This site asks a binder to grip a surface made largely of small or nonpolar side chains and glycine backbone, while also accommodating several charged and polar groups. Covering nonpolar surface is favorable, but any polar group buried along the way needs a partner to replace the water it loses. The target is a bacterial PTS EIIB type-2 domain-containing protein, and the binder is a helical miniprotein of 85 residues.

Target sequence: MKKLMIMCGSGVATSTVVMGKVKQWLADEGLESQVKLYQSKVAEEVNHIDDYDIVVSTTLVPDNIKDKVINGVPLLTGMGSDQVFEEIKKEIEA

Starting binder: SSEEEMALLGVSSKEELRELMRESMREIFQEVLELLGLPEEEAEEEEIIRFMERLAKETRDEIIRQKIIQFRAIRRMFLRILNSQ

Backbone model:
Amino acid sequence: MKKLMIMCGSGVATSTVVMGKVKQWLADEGLESQVKLYQSKVAEEVNHIDDYDIVVSTTLVPDNIKDKVINGVPLLTGMGSDQVFEEIKKEIEA
Amino acid sequence: SSEEEMALLGVSSKEELRELMRESMREIFQEVLELLGLPEEEAEEEEIIRFMERLAKETRDEIIRQKIIQFRAIRRMFLRILNSQ
Repeated sequence: MKKLMIMCGSGVATSTVVMGKVKQWLADEGLESQVKLYQSKVAEEVNHIDDYDIVVSTTLVPDNIKDKVINGVPLLTGMGSDQVFEEIKKEIEA
Repeated sequence: SSEEEMALLGVSSKEELRELMRESMREIFQEVLELLGLPEEEAEEEEIIRFMERLAKETRDEIIRQKIIQFRAIRRMFLRILNSQ
């Protein structure tokens, strides 16, 4: 069971949108049982990034955690979504 | 279907979907204000749209431009769901 965190800036509305798209993709790929989804703000999670297996953000993150965080903006725009999902899938299977 | 998409977003009605859209738009608006060094501001949906479209024509900041793309895409998605049968 992998822990997947989806973070946003100052609110949760955009992470809710990305959460919905990720849920649909997990269902389409048959991966729902392998992943537990979490939703939070970057400010609340910056010191807890290591508590999660996979971290996706809809906004900029501090440089010290950038290597741990997948850029989720393509999931909001619809441009480049496949590449984001491939990154997530690799981390689920790792 | 629109019912399936609403369920994935955690809403049970088109009224709730419209409110989630407004909240998402306000969220991106506040992030843009912060990037511009401006204080937080309450604004109606129409005012936010006018601001973002004017900024799209004037900005040379790539980070701001990406936020505007994000704003347009999320609004387009919500309107598609709202207008589906």

All structures and binding outcomes here are computed predictions, and none comes from an experiment. Each round makes substitutions in the working design, the best binder so far. Target residues are labelled as such, and all others belong to the binder.

## Round 1

What follows from changing glutamate 23 to tryptophan, serine 24 to methionine and phenylalanine 78 to isoleucine? In helix 2, Glu23 and Ser24 only graze the target around Ala13, while Phe78 in helix 4 rests on target Val17.

Result: Predicted binding is reduced, and no reliable bound arrangement emerges. The larger side chains may crowd the target helix, or the ring at position 78 may be missed.

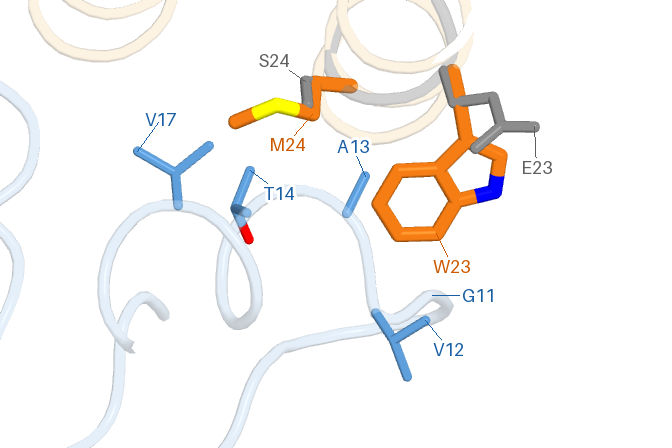
Serine 24 to methionine and glutamate 23 to tryptophan, overlaid on the earlier pose near target Ala13, Thr14 and Val17, with old side chains gray, new ones orange and target residues blue. The close-ups each come from a single predicted structure, whose polar contacts are dashed; the text goes by what most predictions agree on, which may be fewer bonds.

## Round 2

In helix 4, Ile63 has no stable target contact and Gln70 lies against target Leu76. How does the design respond to changing isoleucine 63 to valine and glutamine 70 to arginine?

Result: It comes out behind in the prediction, with its placement uncertain. A long, charged side chain may be a poor neighbor for the target's leucine, though the valine could also contribute.

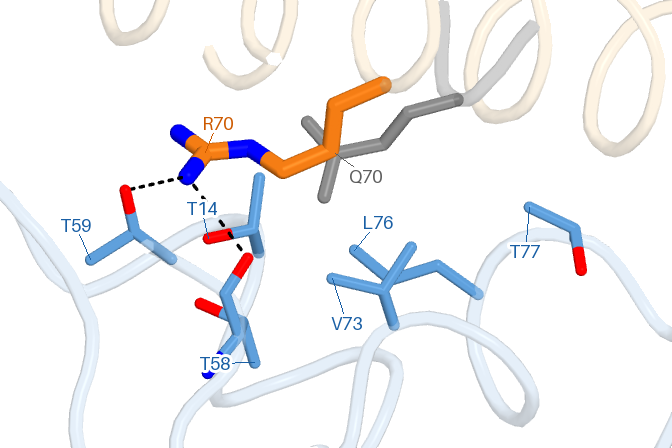
Glutamine 70 to arginine, near target Val73, Leu76 and Thr77.

## Round 3

What is the effect of changing glutamate 23 to leucine and isoleucine 74 to tyrosine? Glu23 brushes target Ala13, and Ile74 in helix 4 sits against target Thr14 and Val17.

Result: Predicted affinity is lower, and the binder finds no well-defined position. Tyrosine may be too long for the space that isoleucine fills.

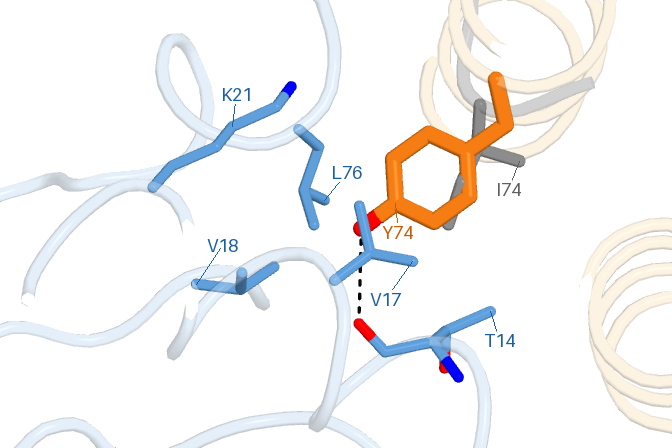
Isoleucine 74 to tyrosine, near target Thr14, Val17 and Leu76.

## Round 4

Leu8 in helix 1 leans on target Gln24, Lys67 skims target Thr58 and Thr59, and Ala73 in helix 4 meets target Thr77. What happens on changing leucine 8 to glutamine, lysine 67 to glutamine and alanine 73 to isoleucine?

Result: The modelled interface deteriorates, leaving no dependable contacts to inspect. Lost nonpolar packing at position 8 and awkward branching at position 73 are both plausible causes.

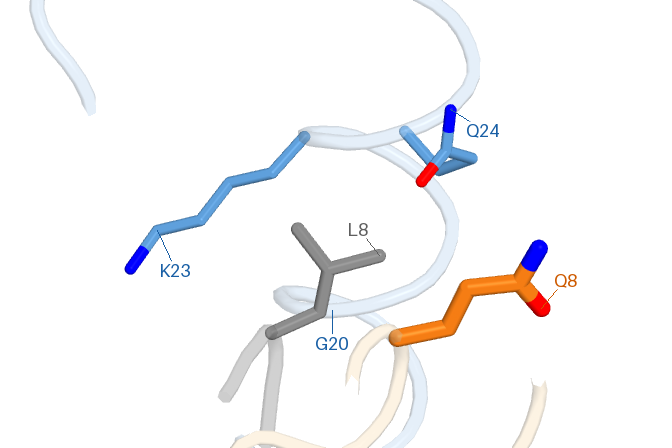
Leucine 8 to glutamine, near target Gly20, Lys23 and Gln24.

## Round 5

How does a variant fare with leucine 8 to tyrosine, glutamate 31 to threonine and alanine 73 to tryptophan? Leu8 and Ala73 contact target Gln24 and Thr77 respectively, while Glu31 in helix 2 just reaches target Gly9, Ser10 and Thr59.

Result: It falls behind in the prediction and cannot be placed reliably. Two large rings may hold the surfaces apart.

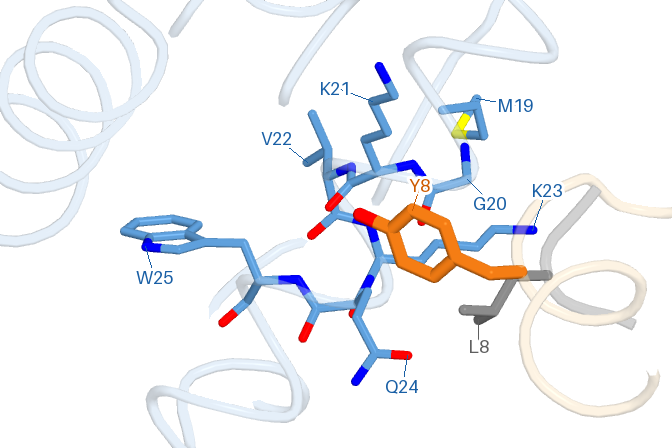
Leucine 8 to tyrosine, overlaid on the earlier pose near target Gly20, Lys23 and Gln24.

## Round 6

What comes of changing leucine 8 to serine, glutamate 23 to tyrosine and isoleucine 74 to valine? Leu8 covers target Gln24, Glu23 grazes target Ala13, and Ile74 meets target Thr14 and Val17.

Result: Predicted binding is reduced, with no clear bound arrangement. Shortening two nonpolar side chains probably removes useful packing, although the tyrosine's effect cannot be separated.

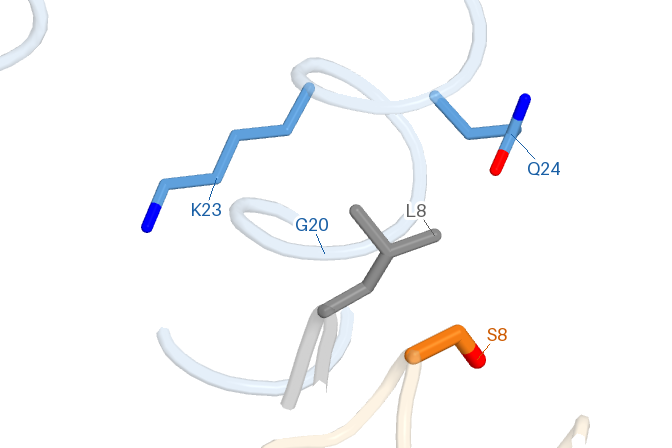
Leucine 8 to serine, near target Gly20, Lys23 and Gln24.

## Round 7

In helix 2, Leu17 makes no lasting target contact, and Glu31 lightly touches target Gly9, Ser10 and Thr59. What follows from changing leucine 17 to valine and glutamate 31 to aspartate?

Result: Predicted binding is essentially unchanged, so the starting binder remains the working design. Val17 stays off the target and Asp31 keeps the same charge and faint contacts. Elsewhere, Leu8 gains contact with target Gly20 and Glu27 with target Cys8, without evident benefit.

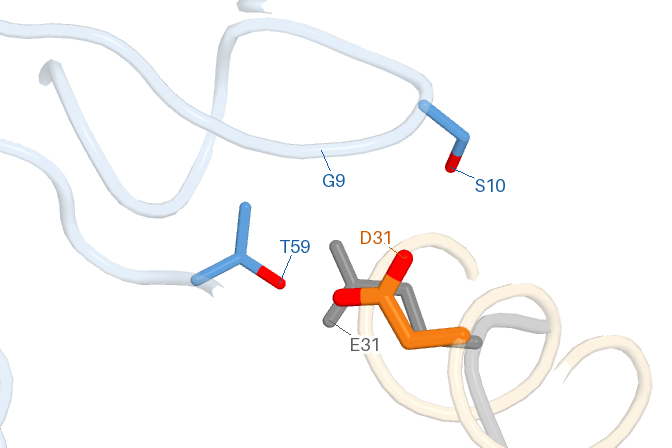
Glutamate 31 to aspartate, near target Gly9, Ser10 and Thr59.

## Round 8

Leu20 in helix 2 rests on target Ala13, and Ile74 on target Thr14 and Val17. What happens on changing leucine 20 to glutamine and isoleucine 74 to arginine?

Result: Predicted affinity is much lower, and no trustworthy complex emerges. Both substitutions bring polar groups to a largely nonpolar patch, where they would probably shed water without compensation.

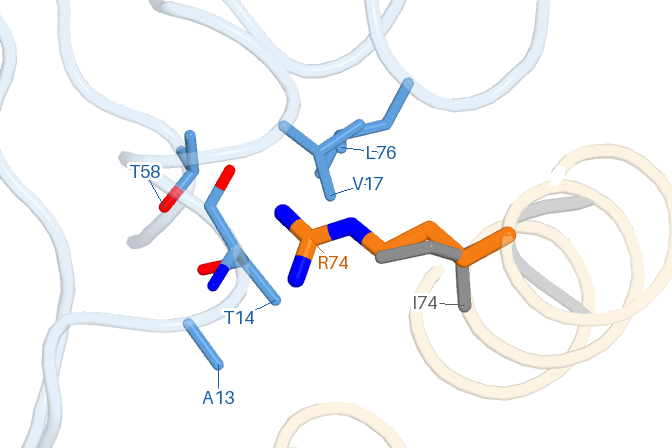
Isoleucine 74 to arginine, overlaid on the earlier pose near target Thr14, Val17 and Leu76.

## Round 9

How does the design respond to changing glutamate 4 to arginine and alanine 73 to histidine? Glu4 in helix 1 has no stable target contact, and Ala73 touches target Thr77.

Result: Predicted binding is improved, and both substitutions enter the working design. His73 hydrogen-bonds to target Lys21 and lies against target Leu76, Thr77 and Gly78. Arg4 brushes target Gln24 and Ala27, and Ile69 gains target Met79. Histidine's flat ring and hydrogen-bonding nitrogens seem suited to this mixed surface, but arginine may share the credit.

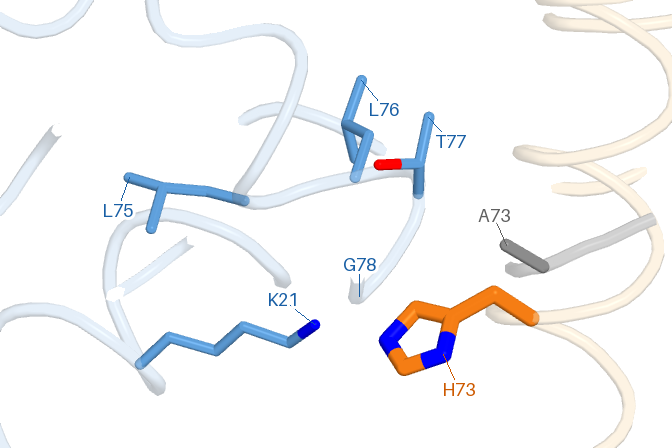
Alanine 73 to histidine, near target Lys21, Leu76, Thr77 and Gly78.

## Round 10

Glu31 now grazes target Ser10, while His73 bridges target Lys21 and the stretch from target Leu76 to Gly78. What is the effect of changing glutamate 31 to phenylalanine and histidine 73 to serine?

Result: The modelled interface deteriorates sharply. Phe31 gains packing against target Leu60, but Ser73 scarcely reaches target Thr77, the hydrogen bond disappears, and Ile69 loses target Met79. The losses around position 73 probably outweigh anything the new ring adds.

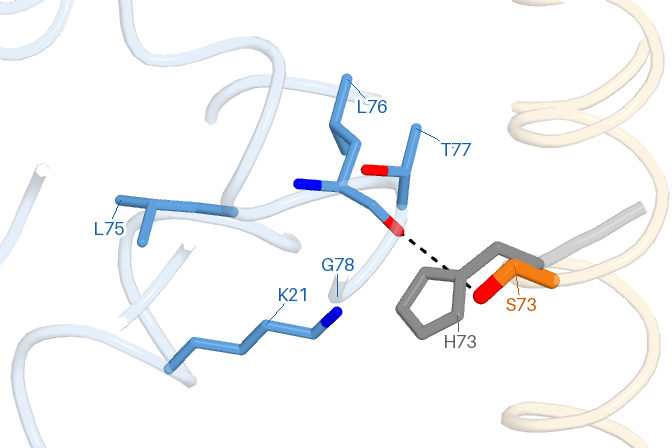
Histidine 73 to serine, near target Lys21, Leu76, Thr77 and Gly78.

## Round 11

What comes of changing arginine 4 to glutamate and isoleucine 69 to leucine? Arg4 skims target Gln24 and Ala27, and Ile69 in helix 4 lies against target Thr77 and Met79.

Result: This variant comes out behind in the prediction. Glu4 makes no lasting contact, and Leu69 keeps target Thr77 but not target Met79. The cost could reflect that lost packing, a negative charge in the vicinity of target Asp28, or both.

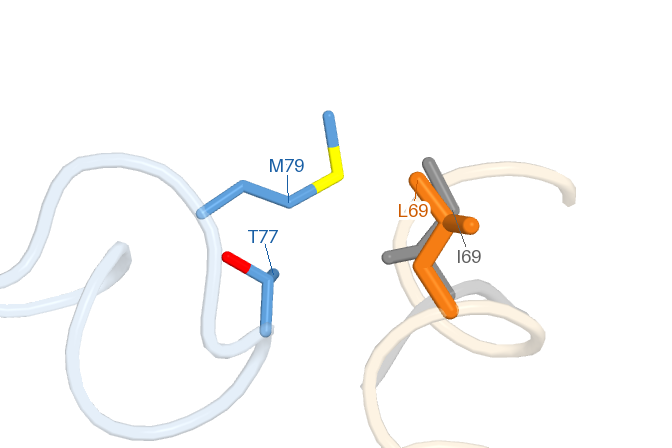
Isoleucine 69 to leucine, near target Thr77 and Met79.

## Round 12

Ser24 lightly touches target Ala13, Thr14 and Val17, Ile63 has no stable target contact, and Ile69 meets target Thr77 and Met79. How does a variant fare with serine 24 to alanine, isoleucine 63 to glutamate and isoleucine 69 to leucine?

Result: It comes out far ahead in the prediction and becomes the working design. Ala24 settles on target Ala13, Glu63 grazes target Leu60, and Leu69 holds both target Thr77 and Met79. Glu27 adds packing against target Val12, and in this design Arg4 forms a salt bridge with target Asp28.

Removing serine's hydroxyl may let helix 2 sit more snugly, though no substitution is isolated. Leu69 also appears in round 11, so its presence alone does not decide the outcome.

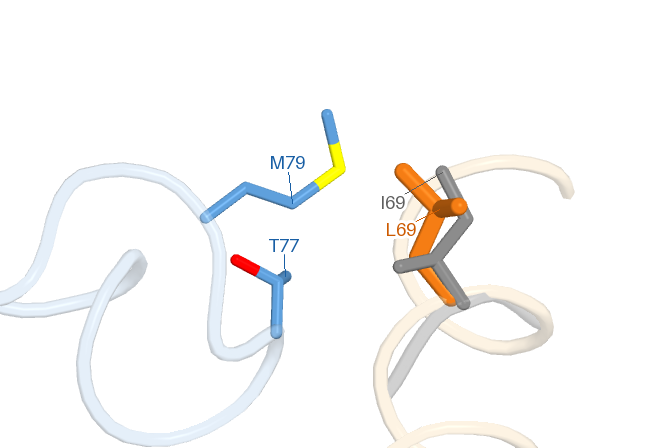
Isoleucine 69 to leucine, beside target Thr77 and Met79.

## Round 13

What follows from changing arginine 4 to glutamate, alanine 24 to asparagine and histidine 73 to alanine? Arg4 pairs with target Asp28, Ala24 touches target Ala13, and His73 engages target Lys21 and Leu76 through Gly78.

Result: Predicted binding is greatly reduced, and the binder's placement becomes uncertain. Charge reversal, a larger polar group in a close fit and loss of the histidine ring could each contribute.

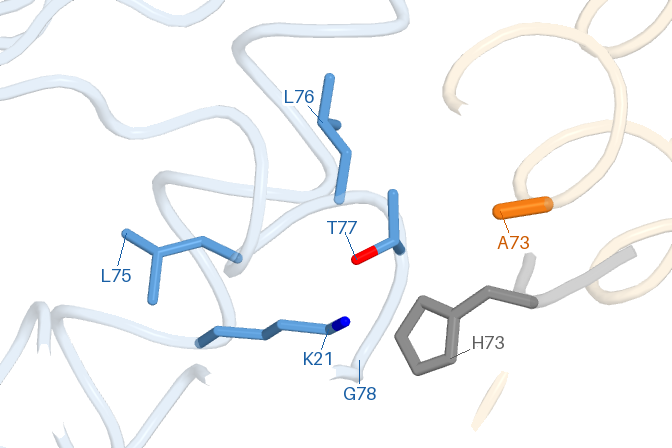
Histidine 73 to alanine, near target Lys21, Leu76, Thr77 and Gly78.

## Round 14

Met77 in helix 4 covers target Val17, while Arg4 pairs with target Asp28 and His73 bonds to target Lys21. What happens on changing arginine 4 to glutamate, histidine 73 to alanine and methionine 77 to leucine?

Result: Predicted affinity is far lower. The salt bridge and hydrogen bond vanish, Ala73 retains only target Thr77, and Leu77 merely brushes target Val17 and Lys21. Ile74 gains packing against target Leu76, but Leu69 loses target Thr77 and Met79, suggesting that helix 4 sits differently.

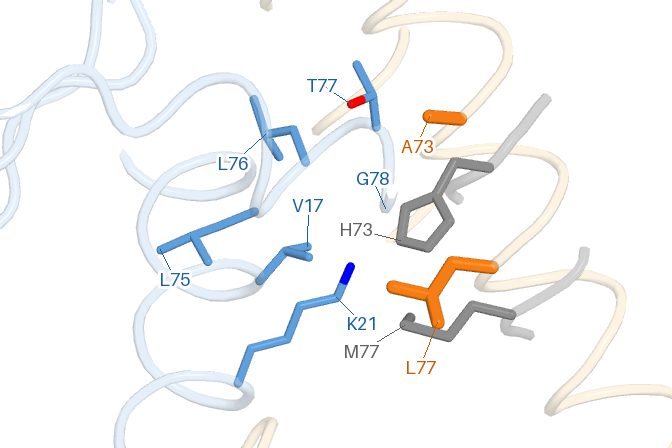
Histidine 73 to alanine and methionine 77 to leucine, near target Val17, Lys21 and Thr77.

## Round 15

How does the design respond to changing arginine 4 to lysine, glutamate 63 to aspartate and glutamine 66 to lysine? Arg4 pairs with target Asp28, Glu63 grazes target Leu60, and Gln66 in helix 4 skims target Val73 and Thr77.

Result: It falls far behind in the prediction. Lys4 and Asp63 make no stable target contact, and Lys66 only brushes target Thr77. Lysine keeps the charge at position 4 but may lack the reach and geometry of arginine's guanidinium group. The other substitutions may also matter.

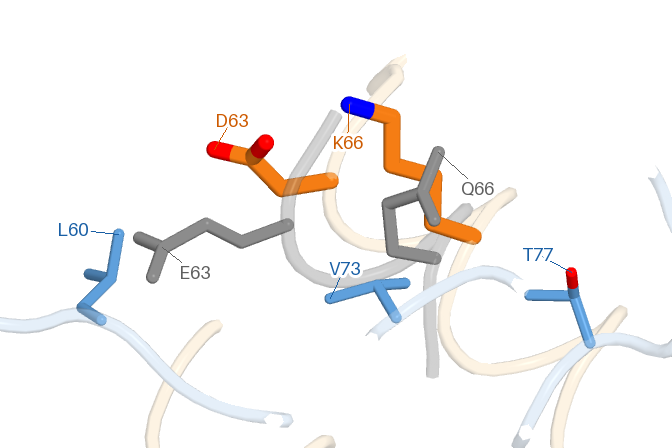
Glutamine 66 to lysine and glutamate 63 to aspartate, near target Leu60, Val73 and Thr77.

## Round 16

What is the effect of changing glutamate 34 to alanine in helix 2 and glutamate 44 to serine in a loop? Neither glutamate consistently touches the target.

Result: Predicted binding is about the same, and the working design is kept. Both new residues also stay off the target, which probably explains the tolerance.

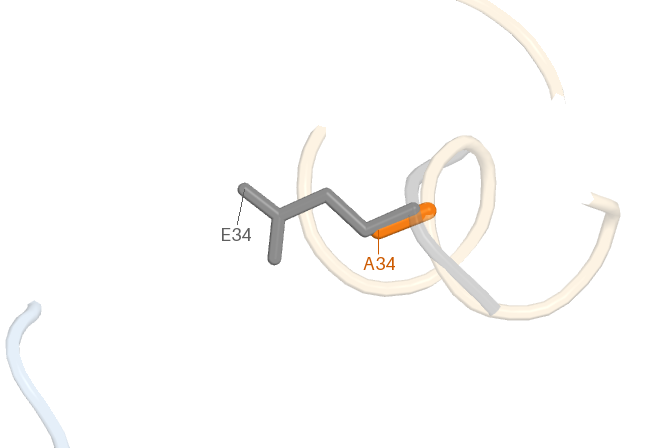
Glutamate 34 to alanine, with no target residue close enough to draw.

## Round 17

Ser13 in a loop and Arg26 in helix 2 have no lasting target contacts. What comes of changing serine 13 to threonine and arginine 26 to glutamine?

Result: Predicted affinity holds roughly level, and neither substitution is carried forward. The replacements remain polar and make no stable target contact, so the interface is probably little disturbed.

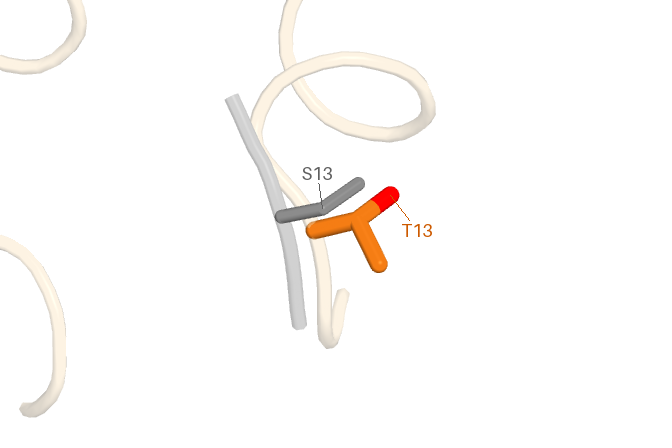
Serine 13 to threonine, with no target residue near enough to show.

## Round 18

How does a variant fare with alanine 24 to asparagine, histidine 73 to tyrosine and phenylalanine 78 to lysine? Ala24 meets target Ala13, His73 bonds to target Lys21, and Phe78 rests on target Val17.

Result: The modelled interface deteriorates greatly, with no reliable bound arrangement. Asparagine and lysine probably suit their nonpolar neighbors poorly, and tyrosine may not reproduce histidine's fit.

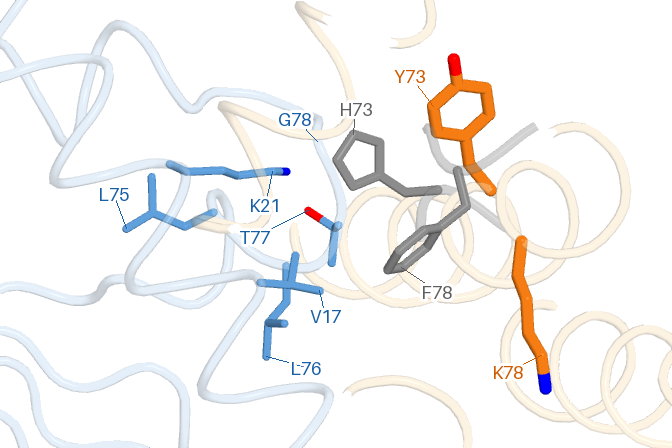
Histidine 73 to tyrosine and phenylalanine 78 to lysine, overlaid on the earlier pose near target Val17, Lys21 and Thr77.

## Round 19

Ile49 in helix 3 has no stable target contact, His73 engages target Lys21 and Leu76 through Gly78, and Ile74 now only grazes target Thr14, Val17 and Leu76. What follows from changing isoleucine 49 to valine, histidine 73 to alanine and isoleucine 74 to valine?

Result: Predicted binding is much reduced. Val49 stays off the target, Val74 meets target Leu76, and Ala73 keeps only target Thr77. Arg4, Leu8 and Leu20 gain contacts with target Gln24, Gly20 and Thr16 respectively, but Leu69 loses target Thr77 and Met79. The same loss accompanies Ala73 in round 14, suggesting that histidine helps seat this part of helix 4.

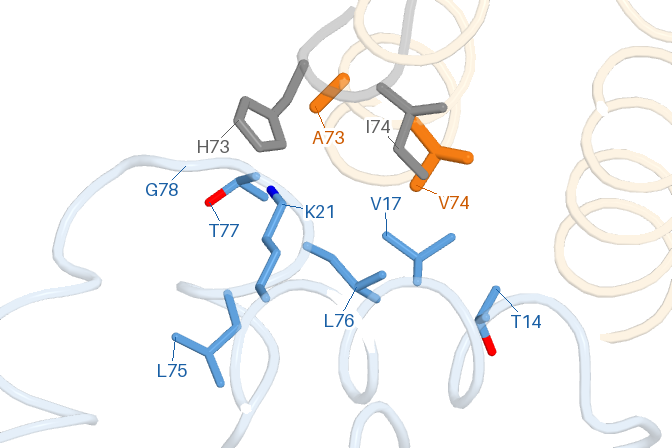
Histidine 73 to alanine and isoleucine 74 to valine, near target Val17, Lys21, Leu76 and Thr77.

## What the predictions favor

The best design overall comes from round 12, and its predicted binding is far better than the starting binder's, with a confidently modelled interface. It carries glutamate 4 to arginine, serine 24 to alanine, isoleucine 63 to glutamate, isoleucine 69 to leucine and alanine 73 to histidine.

Final binder: SSEREMALLGVSSKEELRELMREAMREIFQEVLELLGLPEEEAEEEEIIRFMERLAKETRDEEIRQKILQFRHIRRMFLRILNSQ

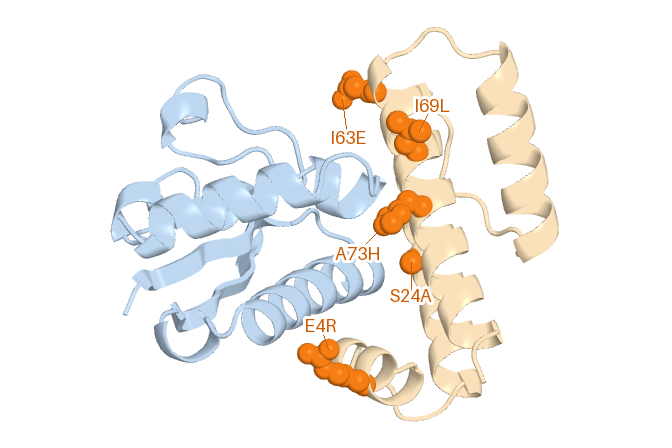
The whole final complex, with the target pale blue, the binder pale orange and side chains that differ from the start as orange spheres.

Because substitutions always come in groups here, preferences at single positions are inferences. The predictions favor nonpolar cover along the target helix: Leu20 and a small Ala24 on target Ala13, Ile28 on target Thr14, Leu9, Met77 and Phe78 around target Val17, and Leu8 against target Lys23 and Gln24. Leu69 and Gln70 extend the packing across target Leu76, Thr77 and Met79.

They also favor well-placed polar partners. His73 combines packing with a hydrogen bond to target Lys21, and Arg4 reaches target Asp28. Glu27, never substituted, hydrogen-bonds to the backbone of target Val12, Ala13 and Thr14, at the start of a helix, where a carboxylate is chemically well suited.

The predictions tolerate the substitutions tried away from the interface in rounds 7, 16 and 17. They disfavor designs that put polar or charged groups on the patch around target Ala13 and Val17, add bulky rings at positions 8, 23 or 74, or give up Arg4 or His73.